User: What is the target?

Advisor: It is a four-helix bundle copper-binding protein from Halobacillus, or possibly one domain of it.

User: Here is the target: MIGEKDTTLLEKTLLLEECMNAYKYAVETAQKKSLLVEDMAASCAEVCKKAAEECLTLGTMENDKIYLMCLEYVQLCEELEKYQRIEQEDMKKSV

And the starting minibinder, of 76 residues: LSPRLRMIIIEILIKALRNPNMTPEEAAEAVERAVREHGHGLSERDREIIRRILNILRAGEGPITDEEMEELLDLF

In silico complex, binder last:
């Protein structure tokens, strides 16, 4: 079959979408002021790390844009986790 | 681009890549709607990025190609 598309791009876009959905869930949890937000953000960061790892397994170069975007979502989730840890510490101070 | 507007636009582009029922013009219209709803206070650089996205979408005659998707993602 001539012109059959490479499914690798489609698989990588699904991985990126999973990263975006994971970050969205973590943000929504934070907006609801859930006590689980730190755990959710950490779990979402791990999902994004696994998505980036899967991009490399698909034969992606380290300069691939989708791979780099997955890594950006890892950072965003980790920053959200760090921010929520700081807010919880402030709550403890306001006995 | 704001993280929220960027994420919404990328979601639209992924849907356009995967959904054979979504035309490039429908994708362009969805991007314009997202900009209207979430794009307050856009810089000139942001406006240029959006303009380039719409030009790529409207220049195509069929579903977004792999090459077009890679070009679109490079704008972010």
């Amino acid at each position: 079959m001539i012109g059959e598309k490479d499914t690798t791009l489609l698989e990588k876009t699904l991985l990126l979408e999973e990263c975006m959905n994971a970050y969205k869930y973590a943000v929504e949890t934070a907006q609801k002021k859930s006590l689980l937000v730190e755990d959710m953000a950490a779990s979402c960061a791990e999902v994004c790390k696994k998505a980036a790892e899967e991009c490399l397994t698909l034969g992606t170069m380290e300069n691939d844009k989708i791979y780099l975007m997955c890594l950006e979502y890892v950072q965003l989730c980790e920053e959200l986790e760090k921010y929520q840890r700081i807010e919880q510490e402030d709550m403890k101070k306001s006995v | 681009l704001s993280p929220r507007l960027r994420m919404i636009i990328i979601e639209i582009l992924i849907k356009a890549l995967r959904n054979p029922n979504m035309t490039p013009e429908e994708a362009a219209e969805a991007v314009e709607r997202a900009v209207r709803e979430h794009g307050h206070g856009l810089s000139e650089r942001d406006r240029e990025i959006i303009r380039r996205i719409l030009n790529i979408l409207r220049a195509g005659e069929g579903p977004i190609t792999d090459e077009e998707m890679e070009e679109l993602l490079d704008l972010f």

Where do they meet?

Advisor: The binder's first and fourth helices lie against a largely helical site, where the target's nonpolar Leu9, Met20 and Met69 mix with its charged Glu17, Lys24 and Glu72. All structures and binding effects here come from evaluating computed interfaces, with nothing measured.

User: Binder Ile14, in the first helix, rests against target Thr13 and Glu17. Should isoleucine 14 to valine go into affinity maturation?

Advisor: No; it is predicted to undermine binding. Valine only grazes target Thr13, Leu16, Glu17 and Met20, so losing one carbon probably loosens the fit.

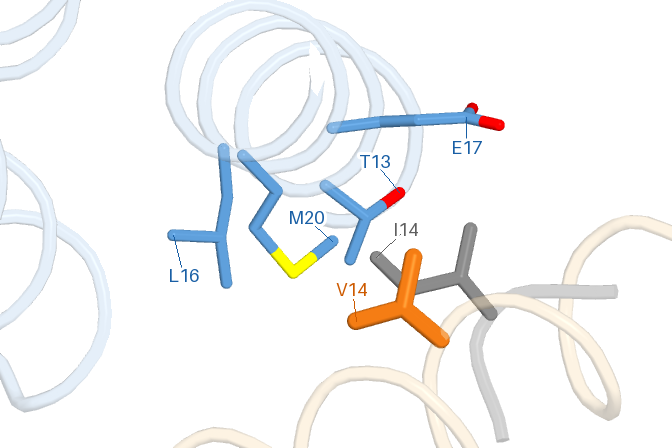
Isoleucine 14 to valine, with the old side chain gray, the new one orange, and target Thr13, Leu16, Glu17 and Met20 blue. Here and below, any dashes link polar atoms that lie close in one sampled model; the description keeps to bonds found in a majority of the models.

User: In the binder's loops, Ile64 has no stable contact and Phe76 leans on target Met69. Is isoleucine 64 to leucine with phenylalanine 76 to leucine beneficial, detrimental or neutral?

Advisor: Beneficial, by prediction, making this variant the running best. Leu64 forms a backbone hydrogen bond with target Lys5, while binder Leu76 just brushes target Lys65 and Met69. The new bond may help, but neither swap is tested alone.

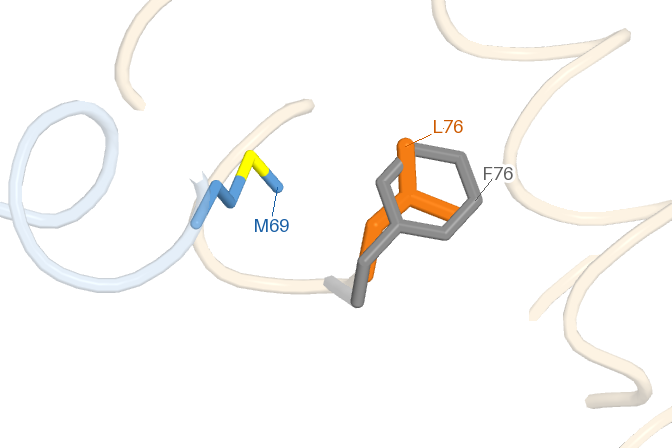
Phenylalanine 76 to leucine, beside target Met69.

User: Binder Ile14 now sits against target Thr13, and loop residue Thr65 grazes target Lys5. What is the effect of isoleucine 14 to glycine with threonine 65 to proline?

Advisor: Negative, and strongly so in the prediction. Gly14 hardly reaches target Thr13 and Glu17, while Pro65 still grazes Lys5. Glycine may leave a hollow and destabilize the helix, though proline could contribute.

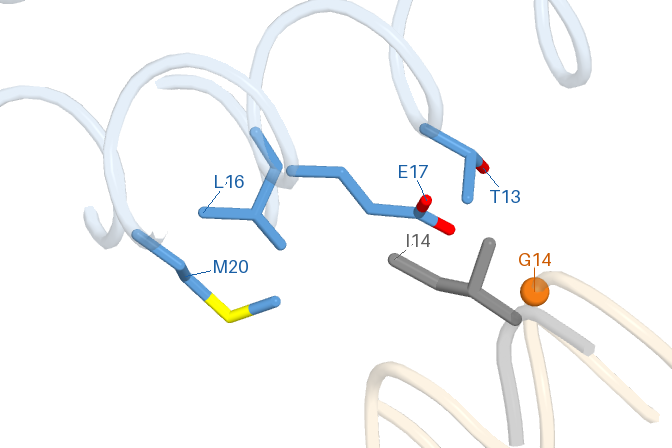
Isoleucine 14 to glycine, facing target Thr13, Leu16, Glu17 and Met20.

User: Binder Met7, in the first helix, nestles against target Met20, Lys24 and Tyr73. How does methionine 7 to serine alter the interaction?

Advisor: The modelled interaction is diminished. Serine hydrogen-bonds to target Tyr73, but the packing disappears, as does binder Glu11's salt bridge to target Lys24. A small polar group apparently cannot replace the long nonpolar chain.

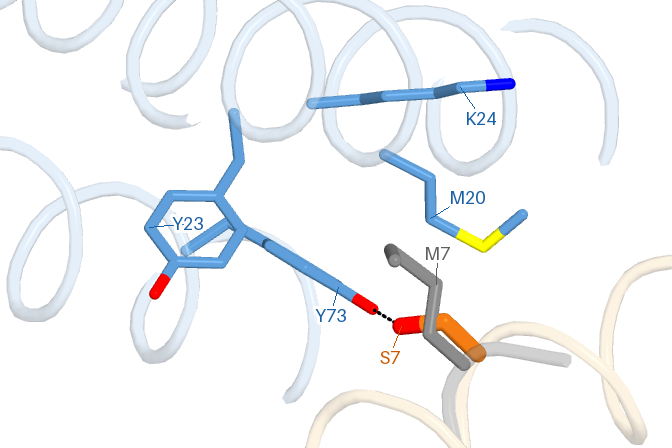
Methionine 7 to serine, among target Met20, Tyr23, Lys24 and Tyr73.

User: Binder Glu70, in the fourth helix, skims target Leu9. Does glutamate 70 to asparagine reduce affinity?

Advisor: No, predicted affinity seems steady. Asparagine skims the same residue, suggesting a peripheral position. The swap is not kept.

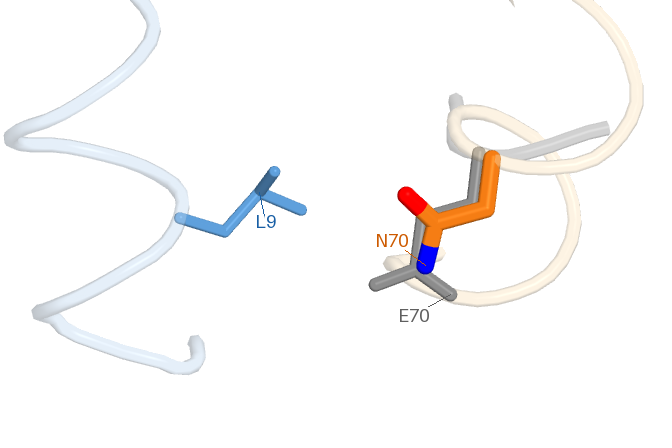
Glutamate 70 to asparagine, near target Leu9.

User: Binder Arg18, in the first helix, lies against target Leu14, and Asp74, in the fourth, brushes target Lys65. Would arginine 18 to phenylalanine with aspartate 74 to asparagine strengthen the grip?

Advisor: No, the predicted grip is far weaker. The variant cannot be placed reliably on the target, so its contacts offer no explanation.

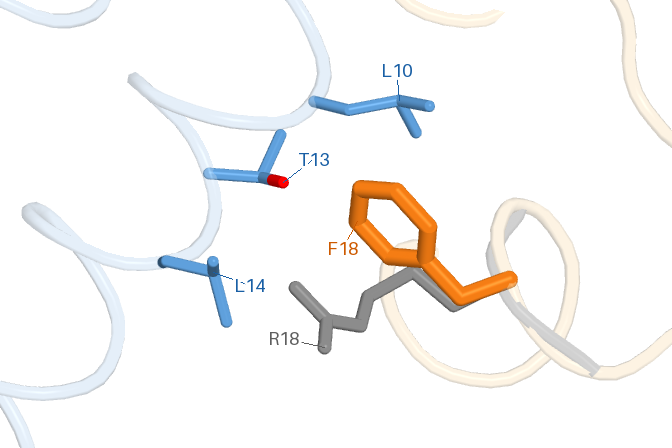
Arginine 18 to phenylalanine, overlaid on the earlier pose, with target Leu10, Thr13 and Leu14.

User: Binder Pro24 and Glu25, in the second helix, make no lasting target contact. Should proline 24 to threonine with glutamate 25 to lysine go into affinity maturation?

Advisor: Yes; the pair is predicted to boost binding and joins the running best. Neither new residue engages the target, and binder Glu70 now sits near target Asp6, a like charge. The contacts do not explain this gain.

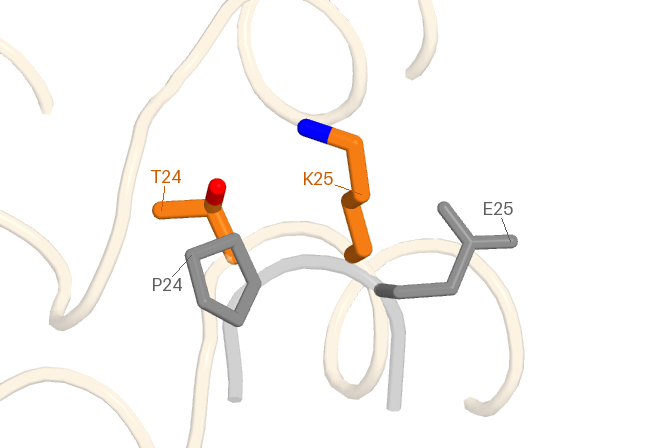
Proline 24 to threonine and glutamate 25 to lysine, with no target residue close enough to draw.

User: Binder Ile14 contacts target Thr13 and Glu17 in this design. Which label fits isoleucine 14 to alanine: beneficial, detrimental or neutral?

Advisor: Detrimental, as computed. Alanine keeps the Glu17 contact but loses Thr13. Binder Glu11 also leaves target Met20, and binder Arg18 loses a hydrogen bond to Thr13, so isoleucine's bulk may help seat its neighbours.

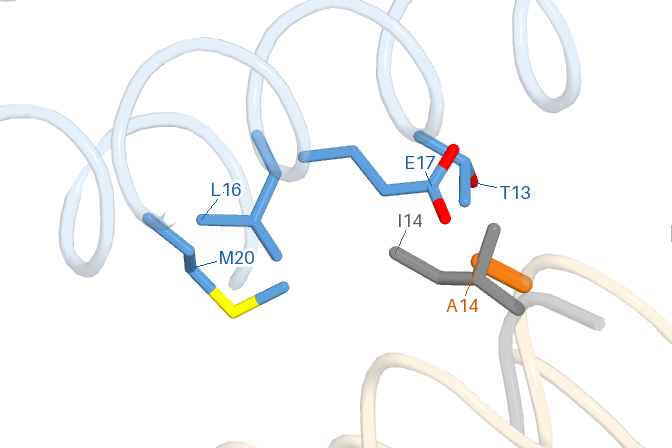
Isoleucine 14 to alanine, opposite target Thr13, Leu16, Glu17 and Met20.

User: A turn from that isoleucine, binder Glu11 touches target Met20 and forms a salt bridge with Lys24. What is the effect of glutamate 11 to alanine with isoleucine 14 to serine?

Advisor: Negative, by a large predicted margin. Ala11 loses the bridge and scarcely meets Met20, while Ser14 hydrogen-bonds to target Glu17. Binder Met7, Leu17 and Arg18 also shed contacts. The new bond probably cannot repay the lost packing and charge pairing.

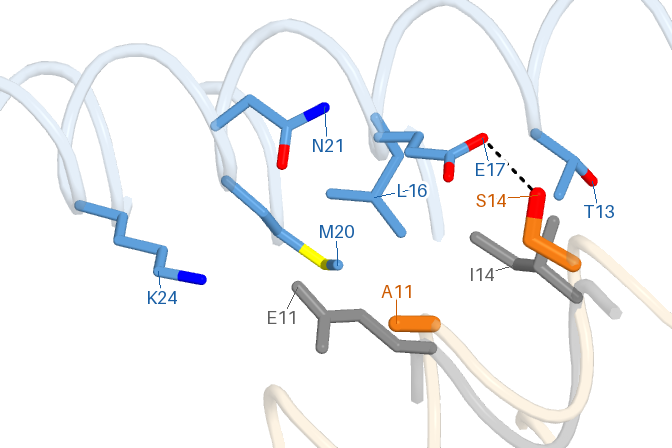
Glutamate 11 to alanine and isoleucine 14 to serine, with target Thr13, Glu17, Met20 and Lys24 among those drawn.

User: Binder Glu11 has those same partners, and Leu64 has its backbone bond with target Lys5. How does glutamate 11 to histidine with leucine 64 to phenylalanine alter the interaction?

Advisor: It is expected to diminish. Phe64 preserves the backbone bond, and His11 settles against target Glu17 and Met20. Target Lys24, however, loses both the salt bridge and its contact with binder Met7, which may be the cost.

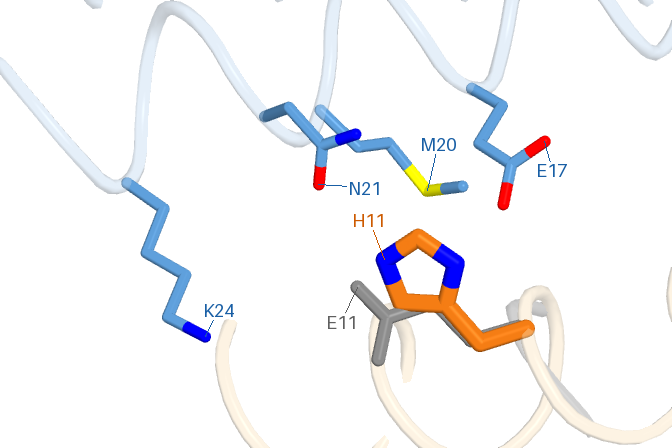
Glutamate 11 to histidine, near target Glu17, Met20, Asn21 and Lys24.

User: Binder Arg6, in the first helix, pairs with target Glu72 but lies near the positive target Lys65. Does arginine 6 to alanine reduce affinity?

Advisor: No, computed affinity seems steady, and the swap is not kept. Alanine has no stable contact, and binder Glu11 slips off target Met20. Removing an attraction and a repulsion together may roughly cancel.

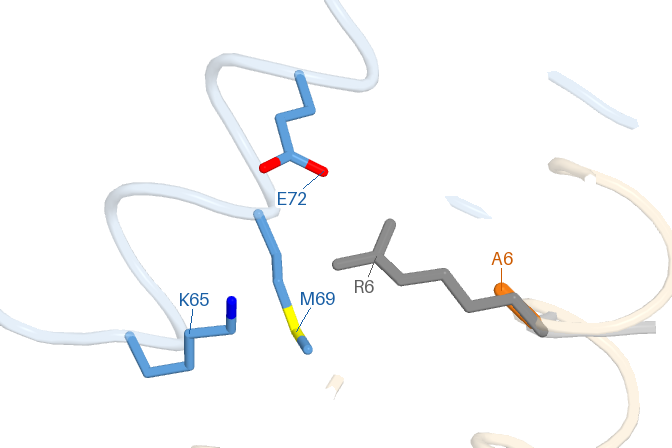
Arginine 6 to alanine, with target Lys65, Met69 and Glu72.

User: Binder Asp66, in the fourth helix, touches target Lys5 and Leu9, forms a salt bridge with that lysine and hydrogen-bonds to target Asp6's backbone. Binder Glu11 still meets target Met20 and Lys24. Would glutamate 11 to aspartate with aspartate 66 to proline strengthen the grip?

Advisor: No, the modelled grip weakens. The shorter Asp11 loses its bridge and sits near target Glu17, a likely repulsion. Pro66 simply rests on Asp6. Target Lys5 gains a bridge to binder Glu70 but loses binder Leu17 and Leu64, so either swap could be responsible.

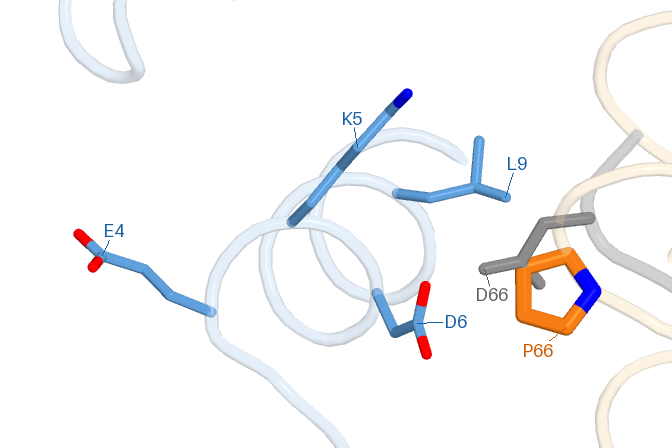
Aspartate 66 to proline, beside target Glu4, Lys5, Asp6 and Leu9.

User: Binder Asp66 retains those contacts, and Asp74 brushes target Lys65. Should aspartate 66 to leucine with aspartate 74 to asparagine go into affinity maturation?

Advisor: No; it is predicted to undermine binding severely. Leu66 lies against target Asp6 and Leu9 without aspartate's polar bonds. First-helix contacts shift too, with binder Met7 trading target Met20 for Tyr23 and binder Ile14 leaving target Thr13. Losing the polar bonds may hurt, but Asn74 appears in both this and an earlier large setback, so it remains suspect.

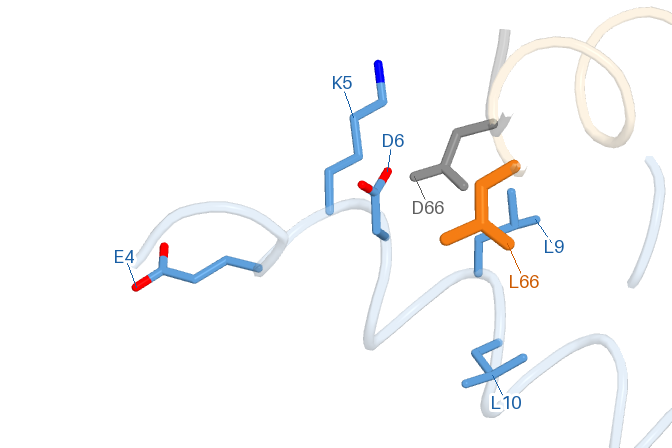
Aspartate 66 to leucine, beside target Glu4, Lys5, Asp6, Leu9 and Leu10.

User: Binder Pro3, early in the first helix, has no consistent target contact. Is proline 3 to isoleucine beneficial, detrimental or neutral?

Advisor: Beneficial, by prediction, and it enters the running best. Ile3 reaches target Leu76 and binder Met7 adds target Tyr23, plausibly extending the nonpolar interface. Binder Glu11 leaves target Met20, while binder Glu70 no longer crowds target Asp6.

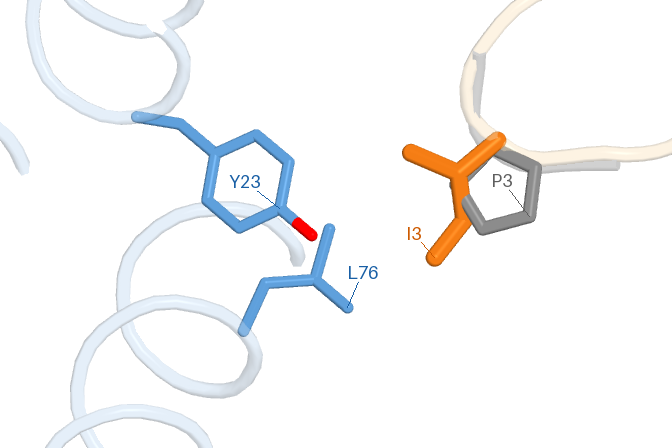
Proline 3 to isoleucine, with target Tyr23 and Leu76.

User: Binder Leu73, in the fourth helix, presses on target Ile66 and Met69. What is the effect of leucine 73 to aspartate?

Advisor: Negative, with a large predicted loss. Aspartate finds no stable partner, and the binder adopts a different pose. Burying a charge against that nonpolar patch is probably too costly.

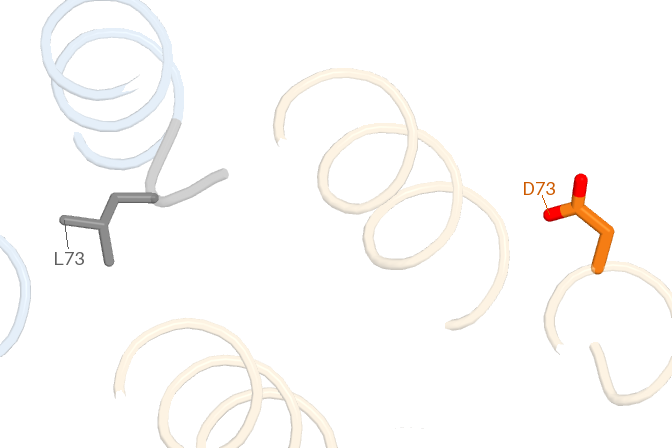
Leucine 73 to aspartate, with the old binder overlaid on the new pose and no target residue close enough to draw.

User: Binder Arg18 now touches target Leu14, pairs with Glu17, and hydrogen-bonds to Thr13 and the Leu10 backbone. How does arginine 18 to tyrosine alter the interaction?

Advisor: The predicted interaction is diminished. Tyrosine lies against target Leu10 and Leu14, and binder Ile14 regains target Glu17, but this packing apparently cannot replace arginine's polar network.

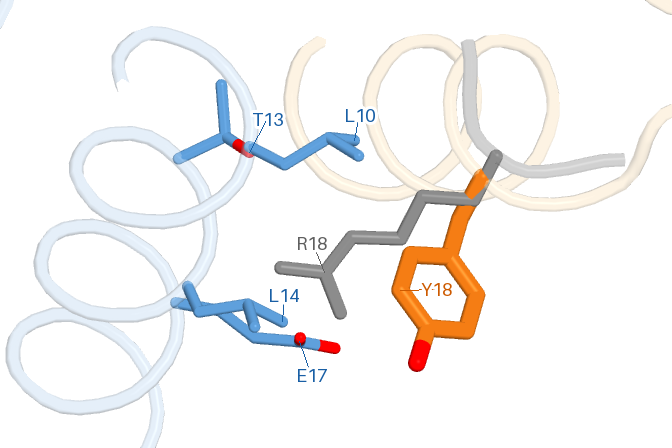
Arginine 18 to tyrosine, with target Leu10, Thr13, Leu14 and Glu17.

User: Binder Arg18 keeps that network, and Glu11 bridges to target Lys24. Does glutamate 11 to aspartate with arginine 18 to tyrosine reduce affinity?

Advisor: Yes, predicted affinity falls sharply. Tyr18 holds only target Leu14, Asp11 loses the bridge and lies near target Glu17, and binder Asp66 leaves target Lys5. Tyrosine alone costs less, suggesting that the shorter acid adds its own penalty.

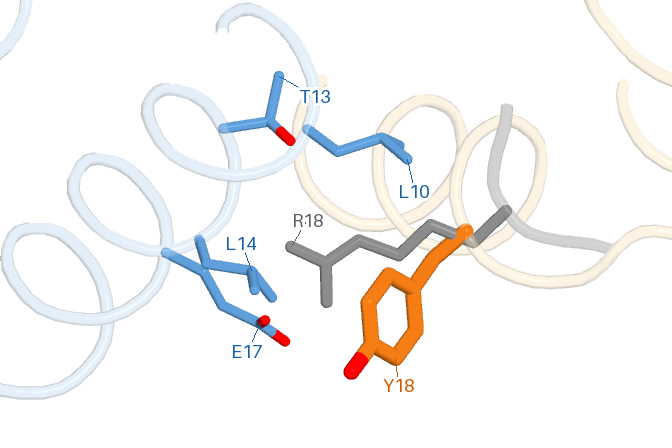
Arginine 18 to tyrosine in the paired variant, with target Leu10, Thr13, Leu14 and Glu17.

User: Which design is best overall?

Advisor: It combines proline 3 to isoleucine, proline 24 to threonine, glutamate 25 to lysine, isoleucine 64 to leucine and phenylalanine 76 to leucine. It is predicted to bind far better than the start, with a confidently modelled interface.

Its sequence is: LSIRLRMIIIEILIKALRNPNMTTKEAAEAVERAVREHGHGLSERDREIIRRILNILRAGEGPLTDEEMEELLDLL

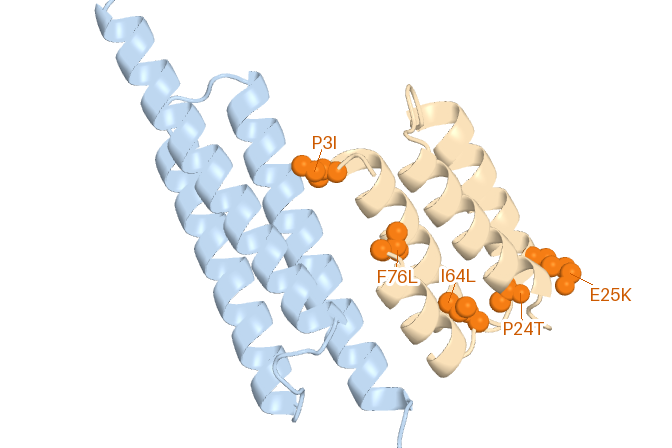
The final complex, with the target pale blue, the binder pale orange and the changed side chains as orange spheres.

User: What does this target want from a binder?

Advisor: The predictions favor substantial nonpolar side chains: binder Ile3 against target Leu76, Met7 against target Met20, Tyr23 and Tyr73, Ile14 against target Thr13, and Leu73 against target Ile66 and Met69. Binder Ile10, Leu17 and Met69 add packing, though no swap tests them.

They also favor charges with enough reach, namely binder Glu11 for target Lys24 and binder Arg18 for target Glu17, along with binder Asp66 near target Lys5. The evidence for positions 11 and 66 comes from paired swaps. Binder Arg6 and Glu70 each tolerate the replacement tried.

In the binder, the predictions argue against shrinking positions 7 or 14, shortening the acid at 11, placing an aromatic ring at 18, or putting a negative charge at 73.